Substitutions in a minibinder against a DUF306 protein

The target is a DUF306 domain-containing protein from Alphaproteobacteria: MISSVRMVGITAMFYISGCAGVPRSTEPLVGAWIVEDIAGRGIIDYSRIELVLEYDEQLSGSTGCNLLLGRYRVDGSAMTIDVAMTTRKVCPEALMYQERVFLGAIESIDSYRFDPTGALVLQDGNQPWVLAQSHKRRP

The starting binder has 75 residues: ERVVIFEDRGLRIKIVGVEDPDDPDILEVEVPVFLRDRDGELEEVDFLEFEVDKAEFDEIIPRLINLIKEELLNR

Backbone model:
Amino acid sequence: MISSVRMVGITAMFYISGCAGVPRSTEPLVGAWIVEDIAGRGIIDYSRIELVLEYDEQLSGSTGCNLLLGRYRVDGSAMTIDVAMTTRKVCPEALMYQERVFLGAIESIDSYRFDPTGALVLQDGNQPWVLAQSHKRRP
Amino acid sequence: ERVVIFEDRGLRIKIVGVEDPDDPDILEVEVPVFLRDRDGELEEVDFLEFEVDKAEFDEIIPRLINLIKEELLNR
């Protein structure tokens, strides 16, 4: 359960001062995000790239071909993604290329923002790499 | 070397991790996935493979099991 987490020490102490000081830094990110653009190019029409961000900084998703699991970290607008595993299914070459570009993009970001439409933009410095829309639209 | 078997209501997920001979910090993982058919027989319905850092195996496996359950039991 624990080894990496049990260094919690006295996390409960972290600043009792602050119900008001408790950051909810992951909350605007939590949910399913459908990727629509990677490095300025659209997504292959018959494929679907998805990232699911959880409240506890866990990340899962699909590259359009393979499943992925990992983690993300957020501090203000700073954000990093660490992909811990991807499955190794073989798909047509166009999907494999798209997967490589996608994985490279998400592992190189250092920050995020939301654009005026509410889309999630994952970026490296000011360079946008991934644009994604929330999948929580009313059905 | 490492074997985890998960079963729930007709789903069986078997995870087998073996150390990579070229890098002992890496596990090569194979995951046959089974569903029980109407006759009660387990039928392999998927096969996943990946590699993962050995130190991360225990965290990743429960998360993978949940993802497979969502894909197969909740469309």

The site has two parts. The binder's fourth strand runs beside target M85, T87 and R88, while its helix lies across target strands bearing Q58, L67 and L69. All structures and binding outcomes here are computed, not measured. Each mutant is built on and compared with the current lead, initially the starting design. Residues belong to the binder unless labelled as the target's.

For R63A/L64W, predicted affinity falls sharply, and no reliable complex emerges. R63 had packed against target Q58 and L69 and hydrogen-bonded to the target backbone at L59 and G70, while L64 grazed target L69 and M85. Alanine cannot make those bonds, and tryptophan may crowd the interface.

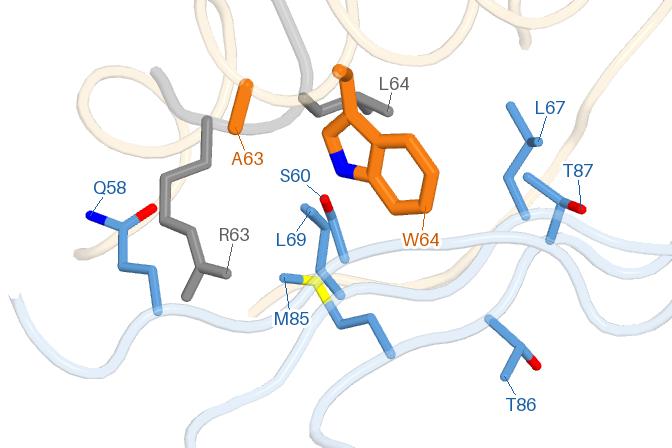
R63A/L64W near target Q58, L69 and M85, with old side chains gray, new ones orange and target residues blue. Each close-up shows one of several predicted models, with close polar atoms joined by dashes; some don't hold up in repeat predictions, and the text doesn't count them.

For E1Q/R75Q, we expect stronger binding, and this mutant becomes the current lead. Neither terminal residue has a stable target contact before or after, so contacts do not explain the gain.

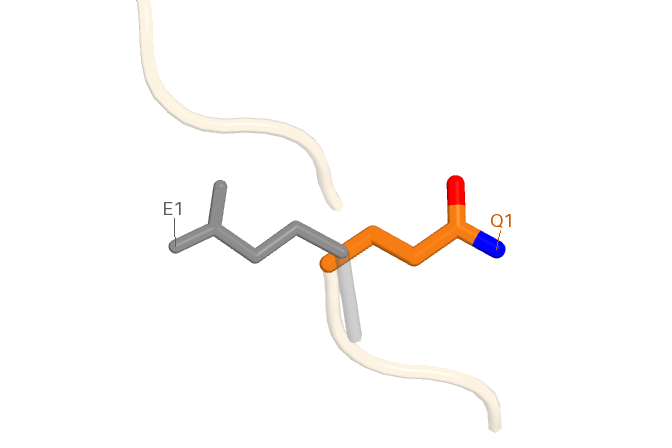
E1Q, with no target residue close enough to draw.

E49T/R63Q/L67R/E70Y merits a look because it improves predicted binding, and all four substitutions are carried forward. T49 gives up a salt bridge to target R88 but keeps the backbone hydrogen bond. Q63 preserves the arginine's packing and hydrogen bonds without placing a positive charge near target R71. Where leucine packed on target L69, R67 also packs on target S60 and G61, hydrogen-bonds to that serine and forms a salt bridge with target E50. Y70 replaces an unengaged glutamate, hydrogen-bonding to target E50 and resting against it and target R137. Engaging target E50 plausibly outweighs losses such as the E56 bridge to target R71, though no substitution is isolated.

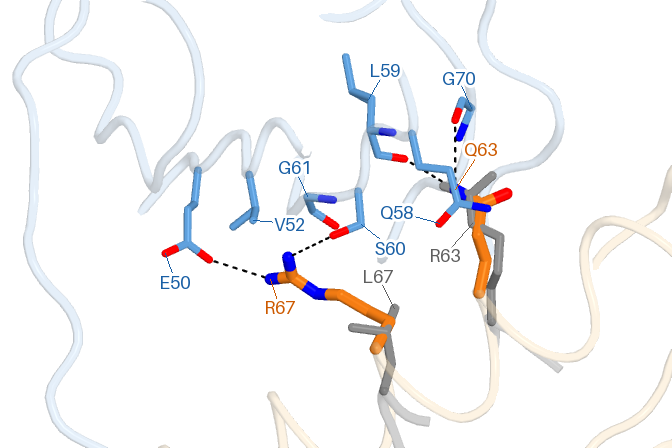
R63Q/L67R near target E50, Q58 and S60.

Y70E/N74D is modelled as a worse binder than the current lead. E70 loses the tyrosine's hold on target E50 and probably repels it, while Q63 loses its bonds to the target backbone. Position 74 stays unengaged.

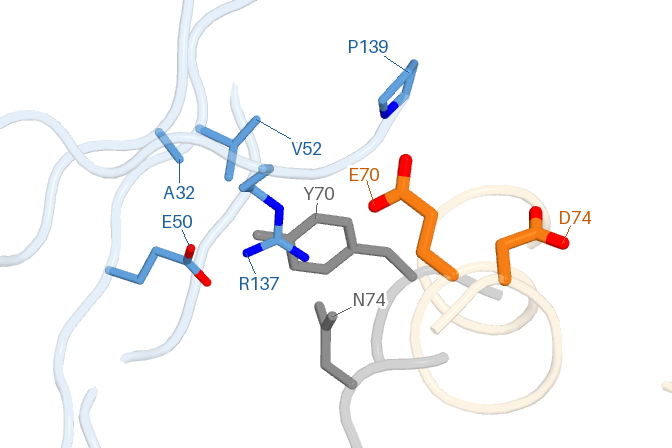
Y70E/N74D near target E50, V52 and R137.

D46P/V52L/L64M/R67M appears to impair predicted binding greatly, leaving the binder's placement uncertain. The salt bridges from D46 to target K89 and from R67 to target E50 become impossible, and proline may distort the strand. The effects at V52 and L64, formerly beside target A84 and L69 respectively, cannot be separated out.

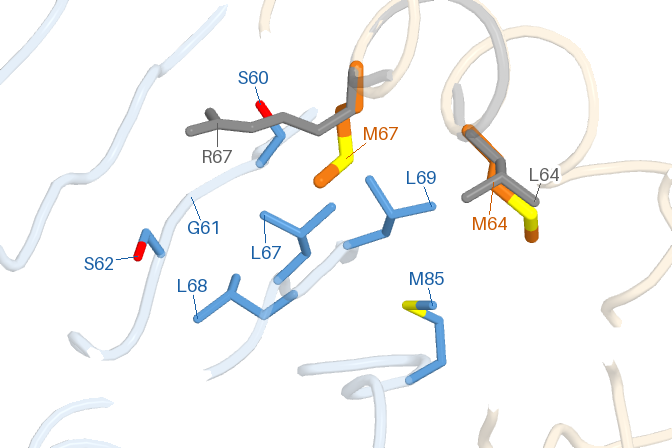
L64M/R67M, laid onto the earlier design's pose, near target S60, L67 and L69.

For D46R/L48V, computed affinity falls. Valine packs on target T87 as leucine did, but R46 loses the salt bridge to target K89. Reversing the charge beside that lysine is the likelier cause.

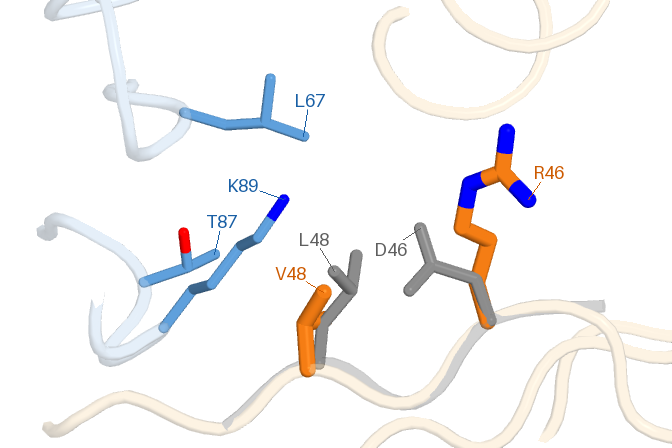
D46R/L48V near target T87 and K89.

For T49W/E56I/I60A/R67Y, we expect much weaker binding. W49 keeps the backbone bond to target R88 and adds packing, but E28 loses its salt bridge there. Y67 offers target E50 a hydrogen bond in place of a charge pair and no longer bonds to target S60. Positions 56 and 60 have at most glancing contacts before and after. The added aromatic packing seems a poor exchange for the salt bridges.

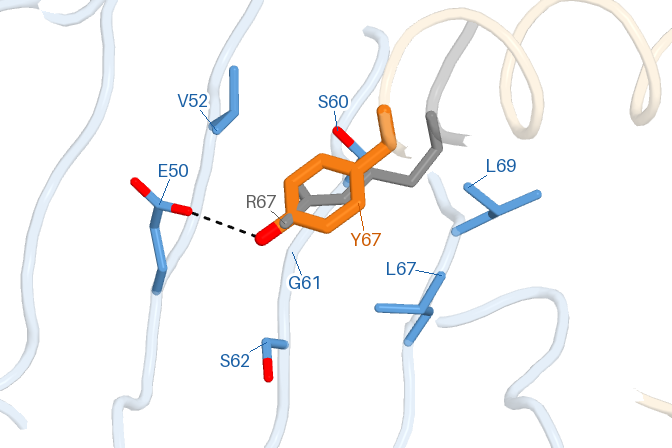
R67Y near target E50, S60 and L67.

Q63N/N74M is instructive because it leaves predicted binding about level, and the current lead stands. The shorter N63 loses the bond to target G70, keeps the one to target L59 and gains one to target Q58, suggesting that either amide can serve. Position 74, previously free, only brushes target R48.

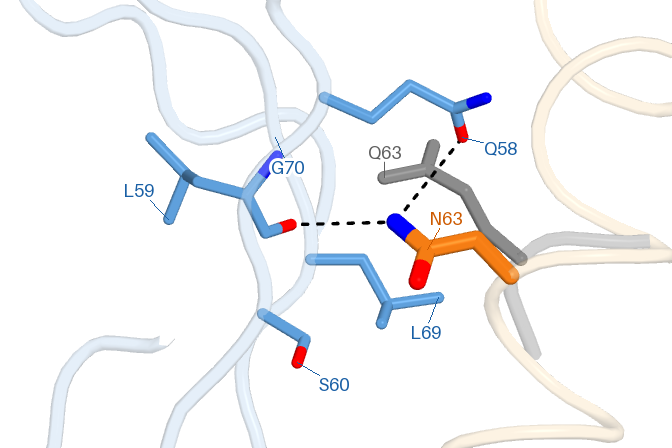
Q63N near target Q58, L59 and G70.

D46L/T49S/Q63E/R67Y is predicted to be a far worse binder, with no dependable bound arrangement. It removes the charged partners of target K89 and E50. Serine could keep the backbone bond to target R88, but glutamate cannot donate hydrogen bonds to the target backbone as glutamine can. These losses probably add up.

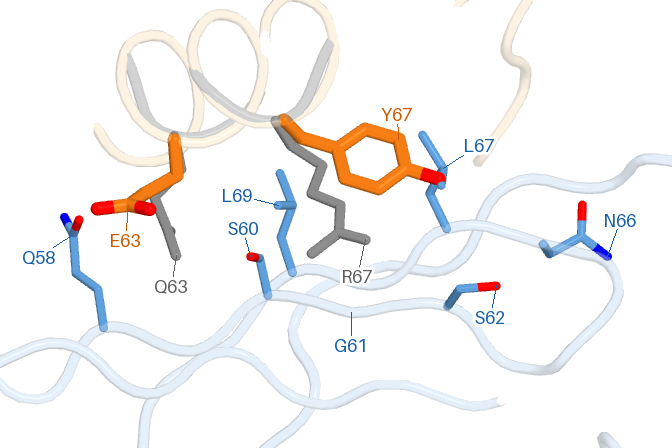
Q63E/R67Y, laid onto the earlier design's pose, near target Q58, S60 and L69.

F50Y/E56R/L64F/R67D appears to weaken modelled binding severely, and no convincing complex forms. Aspartate puts a negative charge where arginine paired with target E50. Enlarging F50 and L64 may also disturb their fit against target M85, T87 and L69, whereas E56 had little contact to lose.

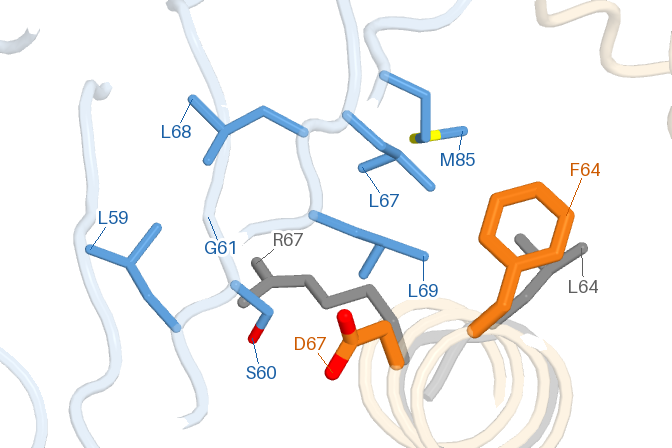
L64F/R67D, laid onto the earlier design's pose, near target S60, L69 and M85.

For E28K/R67I, predicted affinity drops steeply. K28 loses the salt bridge to target R88. I67 still covers target S60 and G61 and reaches target L67, but makes neither of the arginine's polar interactions, suggesting that covering this patch is not enough.

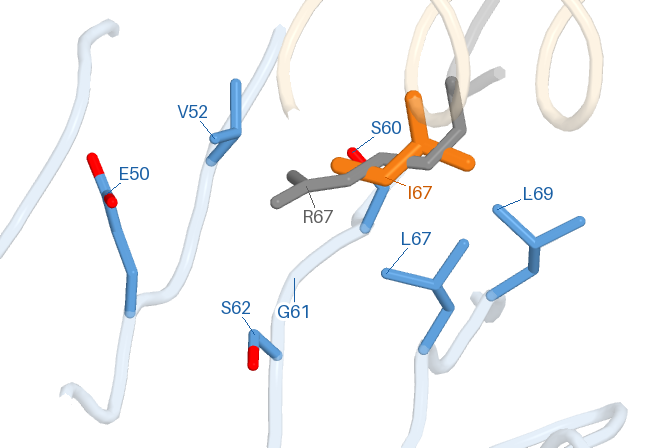
R67I near target E50, S60 and G61.

For E51V/Y70D, we expect far weaker binding. V51 trades a salt bridge with target R88 for marginal contacts, and D70 lets go of target E50 and R137. Q63 and R67 also lose hydrogen bonds. As with Y70E, an acid here may unsettle the neighbouring helix contacts.

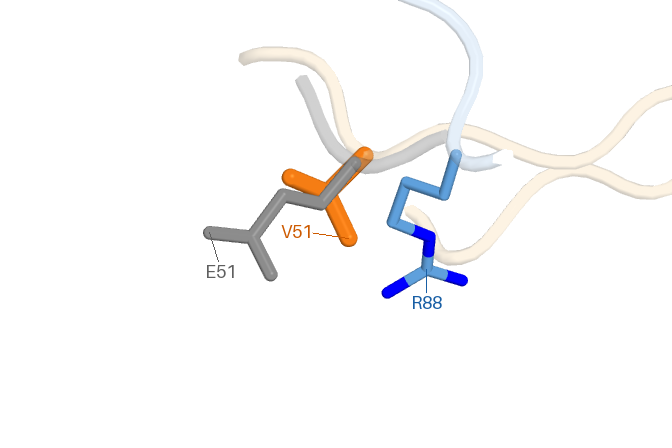
E51V beside target R88.

E28R/V52Y/E56R/L73T deserves attention because predicted binding hardly moves, so the current lead is retained. R28 loses the bridge to target R88, and F50 leaves target T87, but Y52 packs on target A84 and M85, where valine made scant contact. R56 and T73 are unengaged. Either the E28 bridge is dispensable or the new packing compensates.

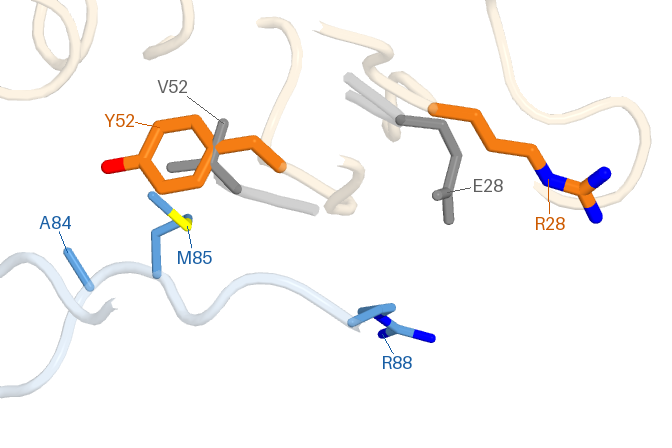
E28R/V52Y near target A84, M85 and R88.

L48K/E56Y/R67H/Y70F is computed to be a much poorer binder, and its position on the target is unresolved. Histidine is shorter than arginine and mostly neutral, and phenylalanine lacks the tyrosine hydroxyl, so both polar links to target E50 are probably lost. Lysine also replaces the leucine that rested on target T87.

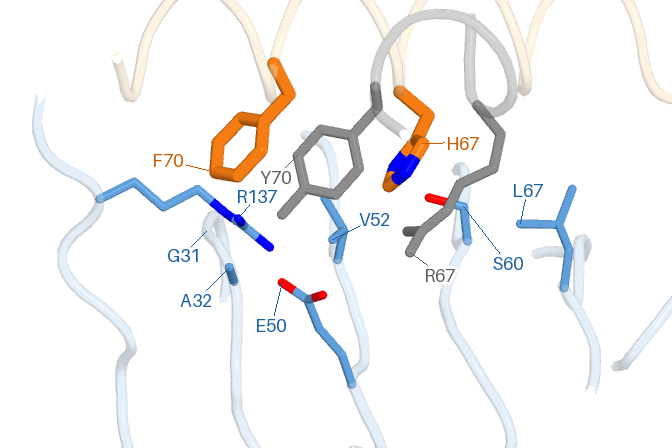
R67H/Y70F, laid onto the earlier design's pose, near target E50, S60 and R137.

N66K/E71D appears to improve predicted binding, and this mutant becomes the current lead. The long K66 hydrogen-bonds to target Q58, whereas asparagine had no stable partner. D71 remains near the like charge of target E50 and withdraws from target L67, which R67 now contacts, while Y70 adds packing on target V52. The gain may reflect the new bond, the repacking or both.

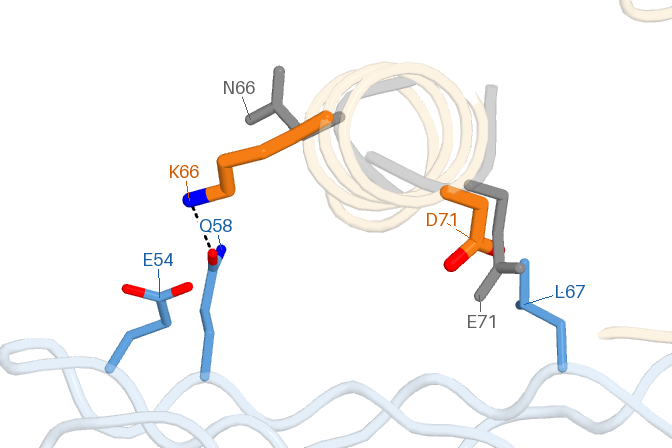
N66K/E71D near target E54, Q58 and L67.

For E28F/K66R/Y70R/D71N, modelled affinity falls sharply. This happens although R66 and R70 form salt bridges with target E54 and E50 respectively, and N71 removes a repulsion. The tyrosine's packing is gone, as are the R67 bond to target S60 and the E28 bridge to target R88. Extra charge pairs seemingly cannot replace them.

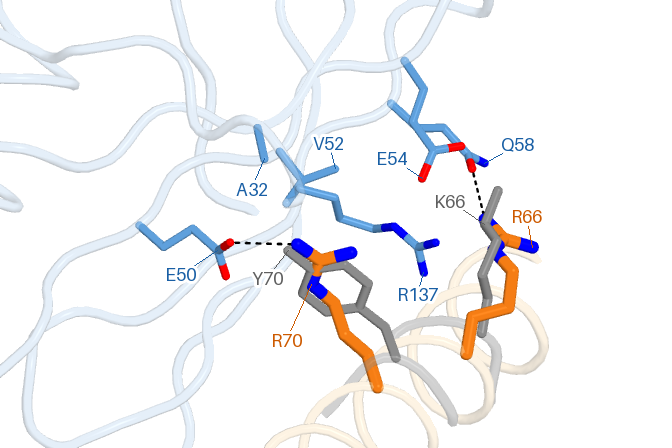
K66R/Y70R near target E50, E54, Q58 and R137.

For E51M/R67Y, we expect weaker binding than the current lead's. M51 merely packs on target R88, and Y67 hydrogen-bonds to target E50 while losing the bond to target S60. Both substitutions turn a salt bridge into a neutral contact, which probably accounts for the decline.

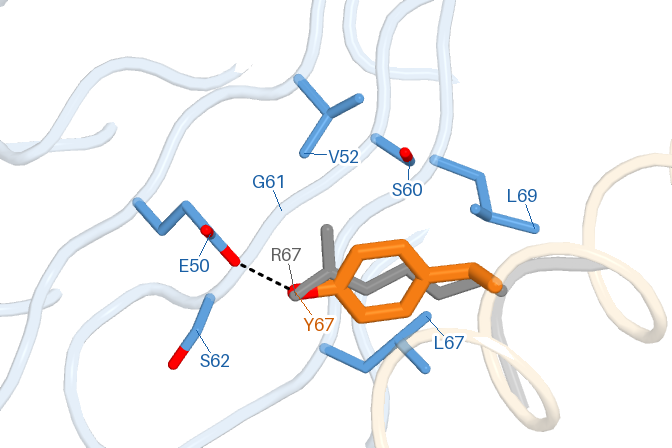
R67Y near target E50, S60 and L69.

The best design is therefore E1Q/E49T/R63Q/N66K/L67R/E70Y/E71D/R75Q, predicted to bind far better than the start: QRVVIFEDRGLRIKIVGVEDPDDPDILEVEVPVFLRDRDGELEEVDFLTFEVDKAEFDEIIPQLIKRIKYDLLNQ

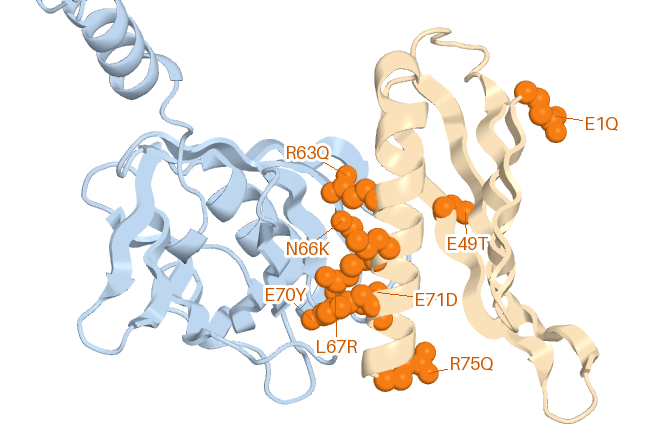
The final complex, with the target pale blue, the binder pale orange and side chains that differ from the start as orange spheres.

On the helix, the predictions favor arginine at 67 and tyrosine at 70, which combine polar bonds to target E50 with packing on the surrounding surface. Every mutant replacing either fares worse, though always alongside other substitutions. They also favor an amide at 63 facing the target backbone, lysine at 66 together with aspartate at 71, and aliphatic I60 and L64 over target L69.

Along the strand, the predictions favor acids at 46 and 51 opposite target K89 and R88, hydrophobic L48 and F50 against target T87 and M85, and a backbone hydrogen bond from position 49 to target R88. The acid at 28 looks more negotiable. They argue against acids at 67 or 70, against trading the salt bridges at 46, 51 or 67 for neutral contacts and, less certainly, against bulky residues at 64.